Nanobody substitutions against ApaG

The binder covers a surface of beta strands and adjoining loops on ApaG, a protein from Gammaproteobacteria, where small and hydrophobic side chains lie among polar and charged ones. The structures and binding effects here are computed, so they are plausible estimates rather than measurements.

Target: MNTAQLKLQQSIEVKVQPRYLPEHSNEELAEYTFAYTVRIANNSEQSVQLLARHWIITDGNNTIREVEGEGVVGQQPDIMPGESYSYSSGAILSTKTGTMEGSYKMRSFEGVDFNAIIEPFGLVHPNSLQ

Starting nanobody: QVQLQESGGGLVQAGGSLRLSCTYSGQASIIVAMGWFRQAPGKERETVATISLIGGSTQYADAVKGRFTISRDNAKDTVYLEMNSLKPEDTAVYYCASYSVRKGVNDHLNWGQGTQVTVSS

Backbone model:
């Protein structure tokens, strides 16, 4: 990773807020549905485009799944300097707890490809908090 | 599988209005977002408007901002596209699409059959 890529990566802030969706879950079938809202802030001086996502999901049994795909919710947004892009999606776990982490593949308008980092966050059913 | 049924297309004069409807069904999936897309002859399919079914936020293509409104009615499992101040450039086949989640992280995009909108000058 070169200096330009590192500067771009450090300038993209990714914040995620998860929440449990009881109305979309089925505890009898061990289907625990979580929504998560992602905010991606571009603190660089260049416009950037989100091209792809890579998720690493670890459930409460330590089973790991990876998901890769183009875009987010069918979109590959451009994010102008000083602006943010937000979207919501969901995950269905077989366990009451788990974690998600990963990255977005991004491209600056000058043509530099880089990753925006998604720091690990928890998916936790309310009854697991005690 | 999510199933999508569009309706409400037709022929309208420039400056007129139409309301498109998309009814969705499917019990094996959780729909997190819906959208309207369009494709004019000889052109690529493009996004018109999207709505989150989780938080209700909306997004619009620049060409339709201020003229089109996407909304939902959860009681009827339906998403609408209110199209006002229509222009001949809005002539296209309009497609409803859903973004659904199944067990695990899933970002599967499902398409409707499309409904023709024709705007005459």
């Amino acid at each position: 990773m070169n200096t330009a890529q590192l500067k771009l990566q450090q300038s993209i802030e990714v914040k995620v807020q998860p929440r449990y969706l009881p109305e979309h879950s089925n505890e009898e079938l061990a289907e625990y549905t979580f929504a998560y809202t992602v905010r991606i802030a571009n603190n660089s001086e260049q416009s950037v485009q989100l091209l792809a996502r890579h998720w690493i999901i670890t459930d409460g049994n330590n089973t790991i799944r990876e998901v890769e795909g183009e875009g987010v919710v069918g979109q590959q947004p451009d994010i102008m300097p000083g602006e943010s892009y937000s979207y919501s999606s969901g995950a269905i776990l077989s366990t009451k707890t788990g974690t998600m982490e990963g990255s977005y593949k991004m491209r600056s308008f000058e043509g530099v490809d880089f990753n925006a980092i998604i720091e690990p966050f928890g998916l936790v059913h309310p009854n697991s908090l005690q | 599988q999510v199933q999508l049924q569009e309706s409400g297309g037709g022929l309208v004069q420039a400056g007129g209005s139409l309301r498109l409807s998309c009814t969705y069904s499917g019990q094996a999936s959780i729909i997190v977002a819906m959208g309207w897309f369009r494709q004019a002859p000889g052109k690529e399919r493009e996004t018109v408007a999207t709505i989150s079914l989780i938080g209700g936020s909306t997004q619009y293509a620049d060409a339709v901002k201020g003229r089109f409104t996407i909304s939902r009615d959860n009681a009827k499992d339906t998403v609408y596209l209110e199209m006002n101040s229509l222009k001949p450039e809005d002539t296209a086949v309009y497609y409803c699409a859903s973004y659904s989640v199944r067990k695990g992280v899933n970002d599967h995009l499902n398409w409707g059959q499309g409904t023709q909108v024709t705007v005459s000058s």

Numbering is sequential along each chain, with no antibody scheme. Each design is built on and compared with the reference, the best design so far.

I30F changes a CDR1 isoleucine that rests against target H24. It is predicted to boost binding and becomes the reference. The phenylalanine keeps H24 and also reaches target L21 and T33, probably because its broad ring covers more of this patch.

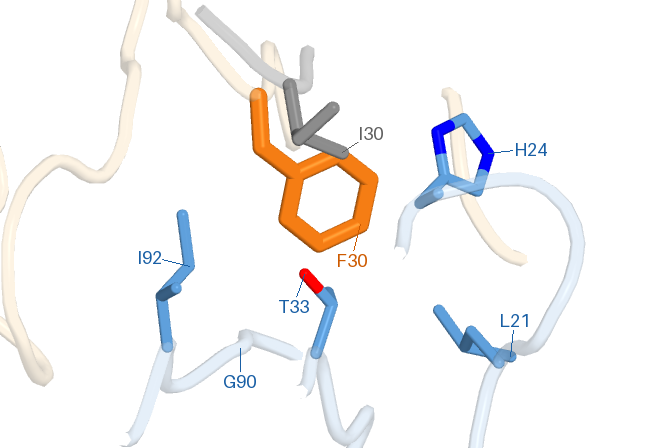
I30F near target L21, H24 and T33, with the old side chain gray, the new one orange and target residues blue. Here and below, any dashes link polar atoms that lie close in one sampled model; the text goes by what most predictions agree on, which may be fewer bonds.

Q59N shortens a CDR2 glutamine that lies against target Y85 and hydrogen-bonds to it. Predicted binding is essentially unchanged, and the reference stays. Asparagine only grazes Y85, suggesting that this contact contributes little.

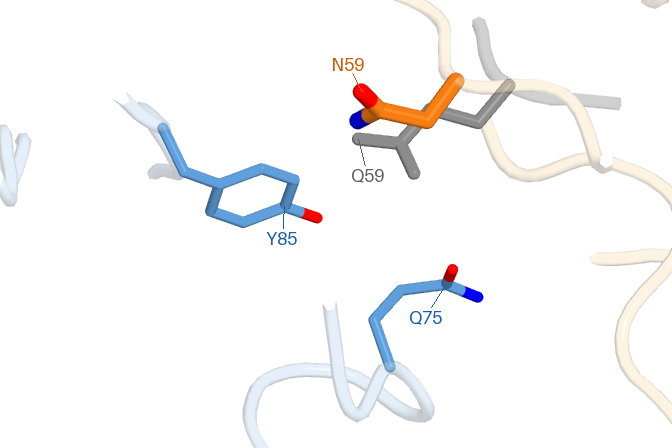
Q59N near target Q75 and Y85.

G104D/D107E alters CDR3, where G104 forms a backbone hydrogen bond with target I92 and D107 now only brushes target R53 and S89. Predicted binding is improved, and both substitutions carry forward. E107 forms a salt bridge with target R53, lies against V72 and V73, and hydrogen-bonds to S89 and the V73 backbone. D104 makes only faint contact, while binder N106 gains bonds to target Y36 and R53, and binder T50 to target Q75. Glutamate's longer reach is a plausible cause, though this design does not isolate it.

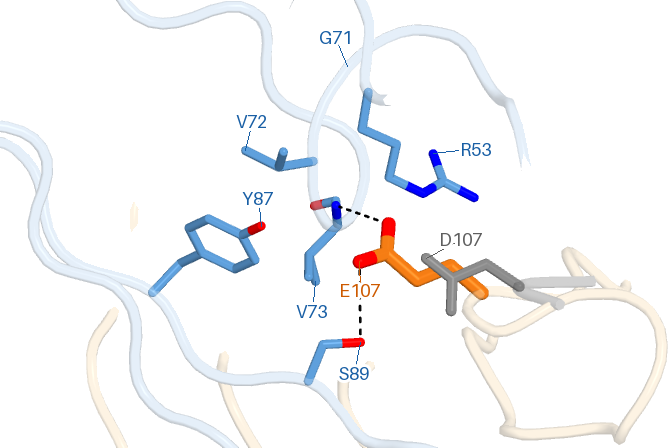
D107E near target R53, V72, V73 and S89.

E107Y replaces the glutamate paired with target R53. It is predicted to diminish binding and is dropped. Tyrosine still touches R53 and hydrogen-bonds to target Y36 and S89, but the salt bridge disappears, as do binder N106's bonds to Y36 and R53. A bulky, neutral ring seems a poor substitute for the carboxylate.

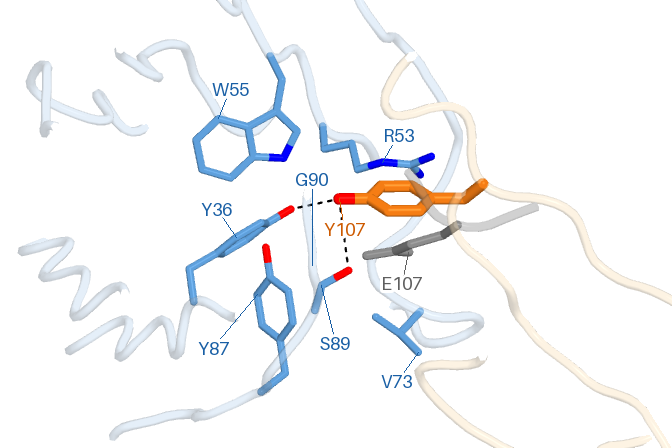
E107Y near target Y36, R53 and S89.

E107D/H108S shortens the same glutamate and replaces a neighboring histidine that has no stable target contact. Predicted binding is about the same, so the reference stands. D107 scarcely reaches target R53 and S89. New hydrogen bonds elsewhere, including binder Y99 to target R53 and binder Q59 to target Y85, may compensate.

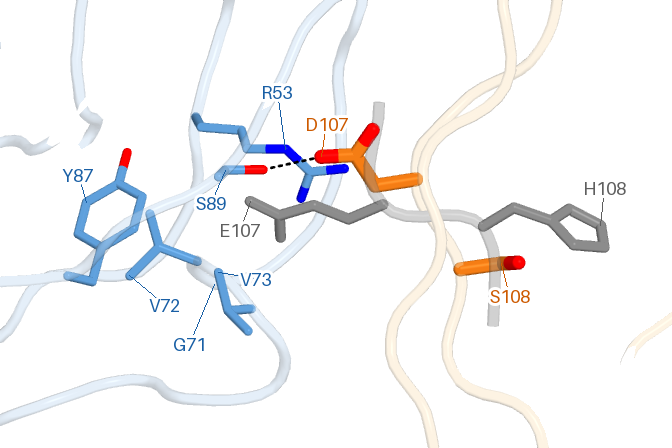
E107D/H108S with target R53, V73 and S89.

F30Y adds a hydroxyl to the CDR1 ring lying against target L21, H24 and T33. Predicted binding is reduced, and F30 stays. Tyrosine touches the same residues, so the contacts do not explain the loss.

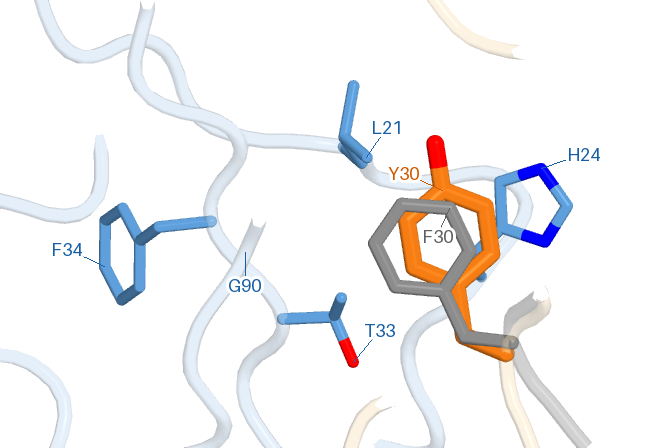
F30Y near target L21, H24 and T33.

G55D/Y99F changes a CDR2 glycine with no lasting contact and a CDR3 tyrosine resting on target V73 and G74. The pair is predicted to boost binding and enters the reference. F99 keeps those contacts, D55 skims target S88, and binder N106 gains a backbone hydrogen bond with target S89. A less polar ring may suit the V73 patch, but either substitution could be responsible.

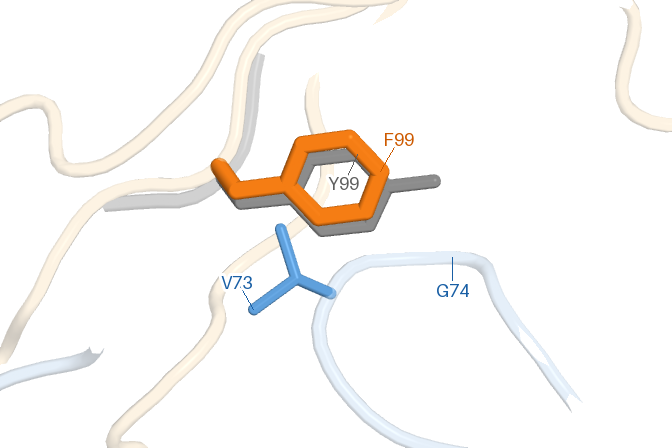
Y99F near target V73 and G74.

F30D/T50S/Q59A changes the ring on target L21, H24 and T33, along with CDR2's T50, bonded to target Q75, and Q59, which touches target Q75 and Y85. Predicted binding is greatly reduced, and the design is discarded. The binder cannot be placed reliably, so its new contacts are unknown. Exchanging a hydrophobic ring for a small acid while trimming CDR2 probably removes too much packing.

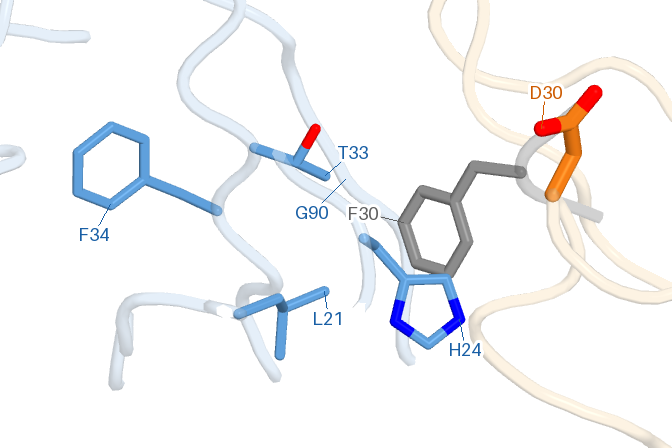
F30D with target L21, H24 and T33.

S52R/F99Y/E107K replaces a CDR2 serine grazing target S88, the ring on target V73 and G74, and the glutamate paired with target R53. It is predicted to diminish binding sharply and is not kept. No dependable binding arrangement emerges. Lysine beside R53 would turn attraction into repulsion, a likely contributor that cannot be separated from the other changes.

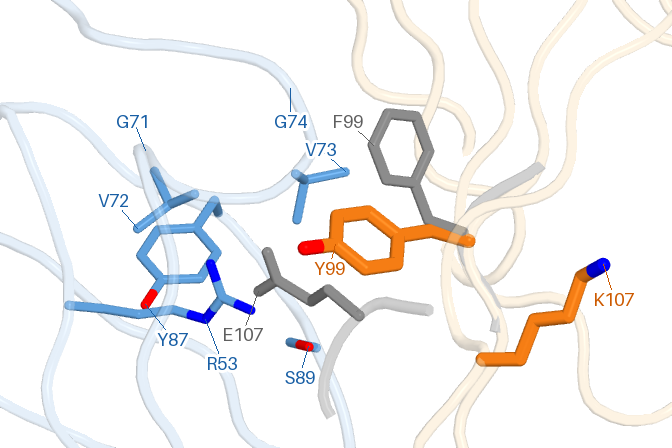
E107K and F99Y, overlaid on the reference pose, near target R53, V73 and G74.

S57K/R102A/N106G changes S57, a CDR2 residue without steady contact, and CDR3's R102 and N106. R102 brushes target I92, while N106 touches target V67 and bonds to Y36, R53 and S89. Predicted binding holds about level, and the reference remains. K57 bonds to the target S86 backbone and A102 still brushes I92, but G106 loses the asparagine's bonds. Gains and losses may cancel.

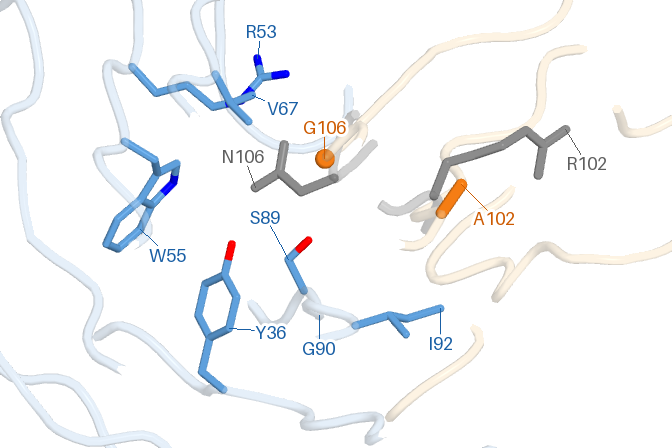
N106G and R102A near target Y36, R53, V67 and I92.

V101Y/N106D enlarges a CDR3 valine sitting on target G90, A91 and I92, and puts an acid in place of the asparagine bonded to target Y36, R53 and S89. Predicted binding is much reduced, and neither is kept. Y101 bonds to S89 but loses A91, while D106 merely grazes target V67. Binder E107 also packs less against the target, so the bulky ring, the added charge or both may unsettle the loop.

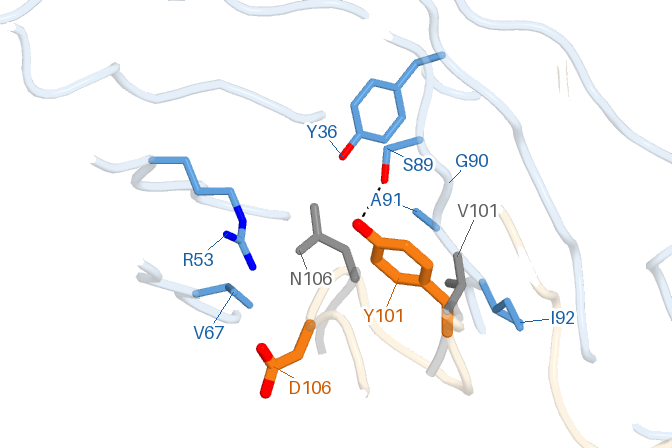
V101Y/N106D near target Y36, R53, G90, A91 and I92.

V101T changes only the valine on target G90, A91 and I92. Predicted binding is effectively unchanged, so the reference keeps valine. The similarly shaped threonine preserves the packing and bonds to the G90 backbone, perhaps offset by the loss of binder N106's backbone bond with target S89.

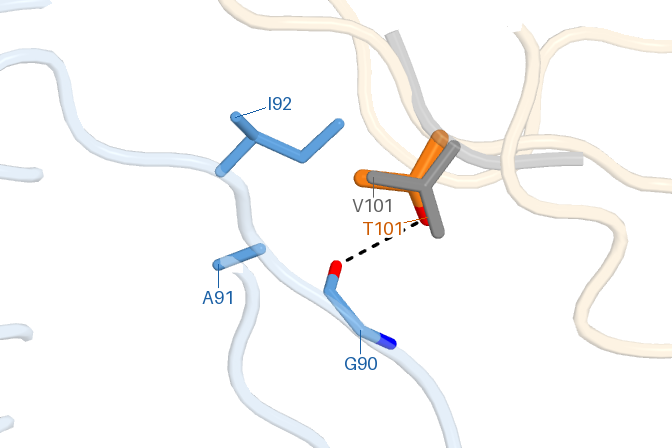
V101T near target G90, A91 and I92.

E107D, now alone, shortens the side chain contacting target R53, V72, V73 and S89. It is predicted to diminish binding, and glutamate stays. Aspartate retains the R53 salt bridge but loses the other partners, suggesting that reach matters as well as charge. Its earlier neutral result came with H108S and a different reference, so the cost appears to depend on context.

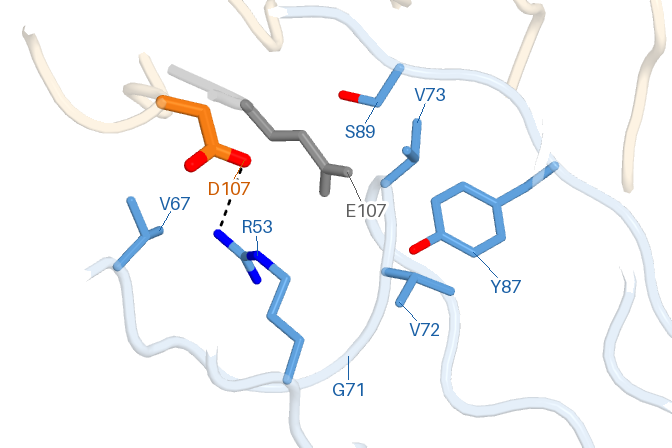
E107D near target R53, V72, V73 and S89.

L53F/S57K/V101T changes two CDR2 residues lacking stable contacts and the valine on target G90, A91 and I92. Predicted binding is improved, making this the reference. K57 and T101 bond to the backbones of target S86 and G90, respectively, and binder Q59 regains its bond to target Y85. F53 has no persistent contact. V101T alone and S57K in another combination gave no gain, so small benefits may be adding up, or F53 may act indirectly.

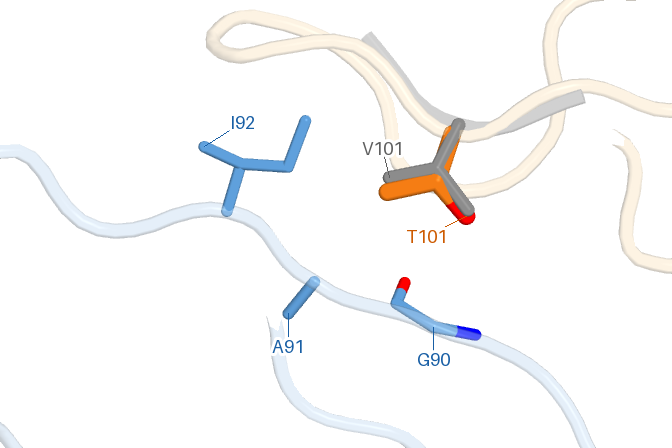
V101T with target G90, A91 and I92.

R102F/N106G/E107T replaces the CDR3 arginine skimming target I92, the asparagine bonded to target Y36 and R53, and the glutamate engaging target R53, V73 and S89. Predicted binding is reduced, and the reference holds. F102 and G106 make only marginal contact, and T107 keeps just the S89 bond. Losing the polar network around R53 is the likely cost.

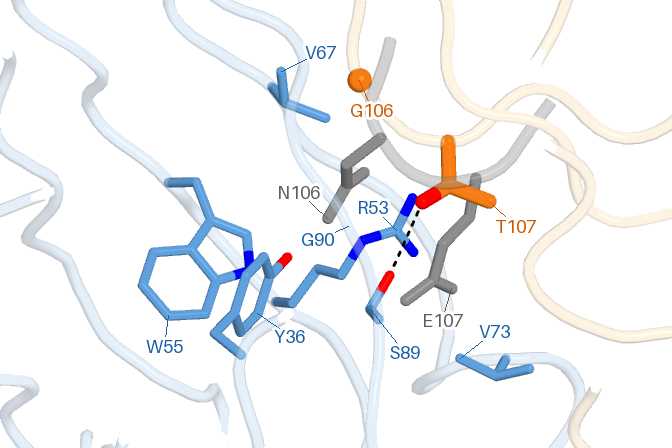
E107T and N106G near target Y36, R53 and S89.

V32I/I54T alters a CDR1 valine against target S89 and a CDR2 isoleucine covering target A35, S88 and S89. The pair is predicted to diminish binding substantially and is set aside. I32 still meets S89, but T54 only brushes target R19 and S88. Lost hydrophobic coverage at binder position 54 is a plausible cause, although crowding by I32 is not excluded.

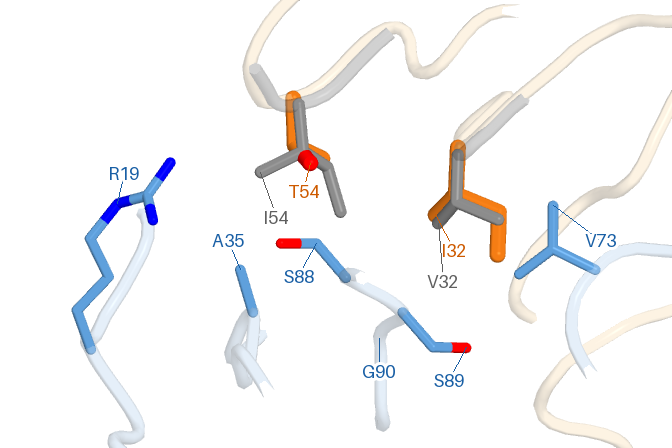
V32I/I54T near target R19, A35, S88 and S89.

F99N/K103S/E107V replaces the ring on target V73 and G74, the glutamate at target R53, and a CDR3 lysine that lies against target E31 and I92 and bonds with R65 and S94. Predicted binding is greatly reduced, and the reference is retained. N99 bonds to target S88 and S89 instead, S103 loses steady contact, and V107 hardly reaches R53. The binder shifts, and its F30 leaves target L21 and T33, suggesting that these CDR3 side chains together help position the whole interface.

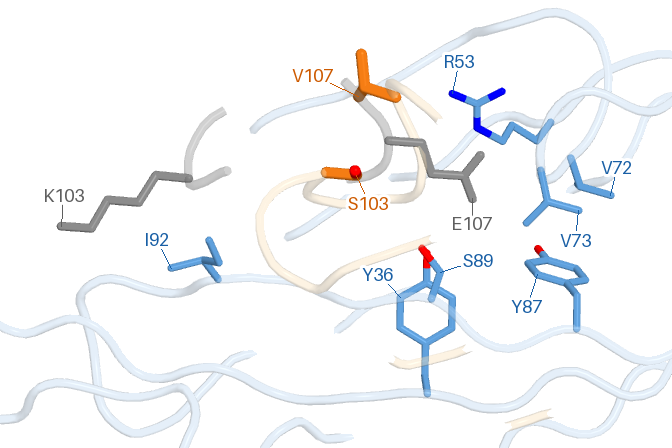
E107V and K103S near target R53, V73, S89 and I92.

The best design overall carries I30F/L53F/G55D/S57K/Y99F/V101T/G104D/D107E. Its predicted binding is greatly improved over the start, and its interface is modelled with confidence.

Final nanobody: QVQLQESGGGLVQAGGSLRLSCTYSGQASFIVAMGWFRQAPGKERETVATISFIDGKTQYADAVKGRFTISRDNAKDTVYLEMNSLKPEDTAVYYCASFSTRKDVNEHLNWGQGTQVTVSS

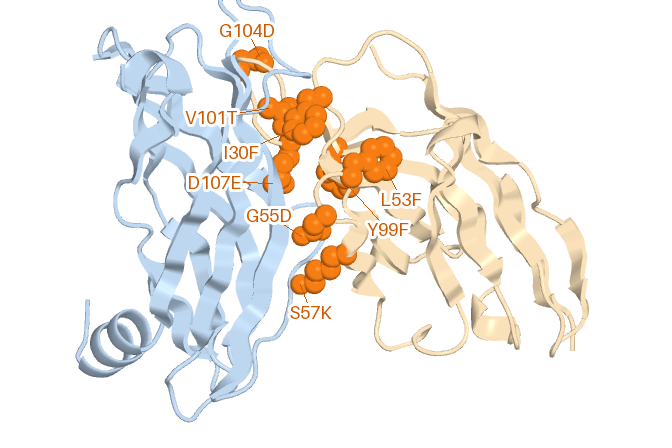
The final complex, with the target pale blue, the binder pale orange and side chains that differ from the start as orange spheres.

For this surface of ApaG, the predictions most clearly favor phenylalanine at binder position 30, against target L21, H24 and T33, and glutamate at 107, which pairs with target R53 while reaching V73 and S89. Evidence from combined substitutions also supports keeping binder V32 and I54 over target S89, an aromatic ring at 99 on target V73 and G74, and lysine at 103 beside target E31 and I92. A compact valine or threonine suits binder position 101. Binder K57, Q59 and N106 supply hydrogen bonds, though none appears essential.

The predictions disfavor tyrosine at binder position 30 or 107. Every design that removes the negative charge at 107 fares worse, and even shortening it can carry a cost. An acid at 30, threonine at 54 and a bulky ring at 101 also warrant caution, although each appears only alongside other substitutions.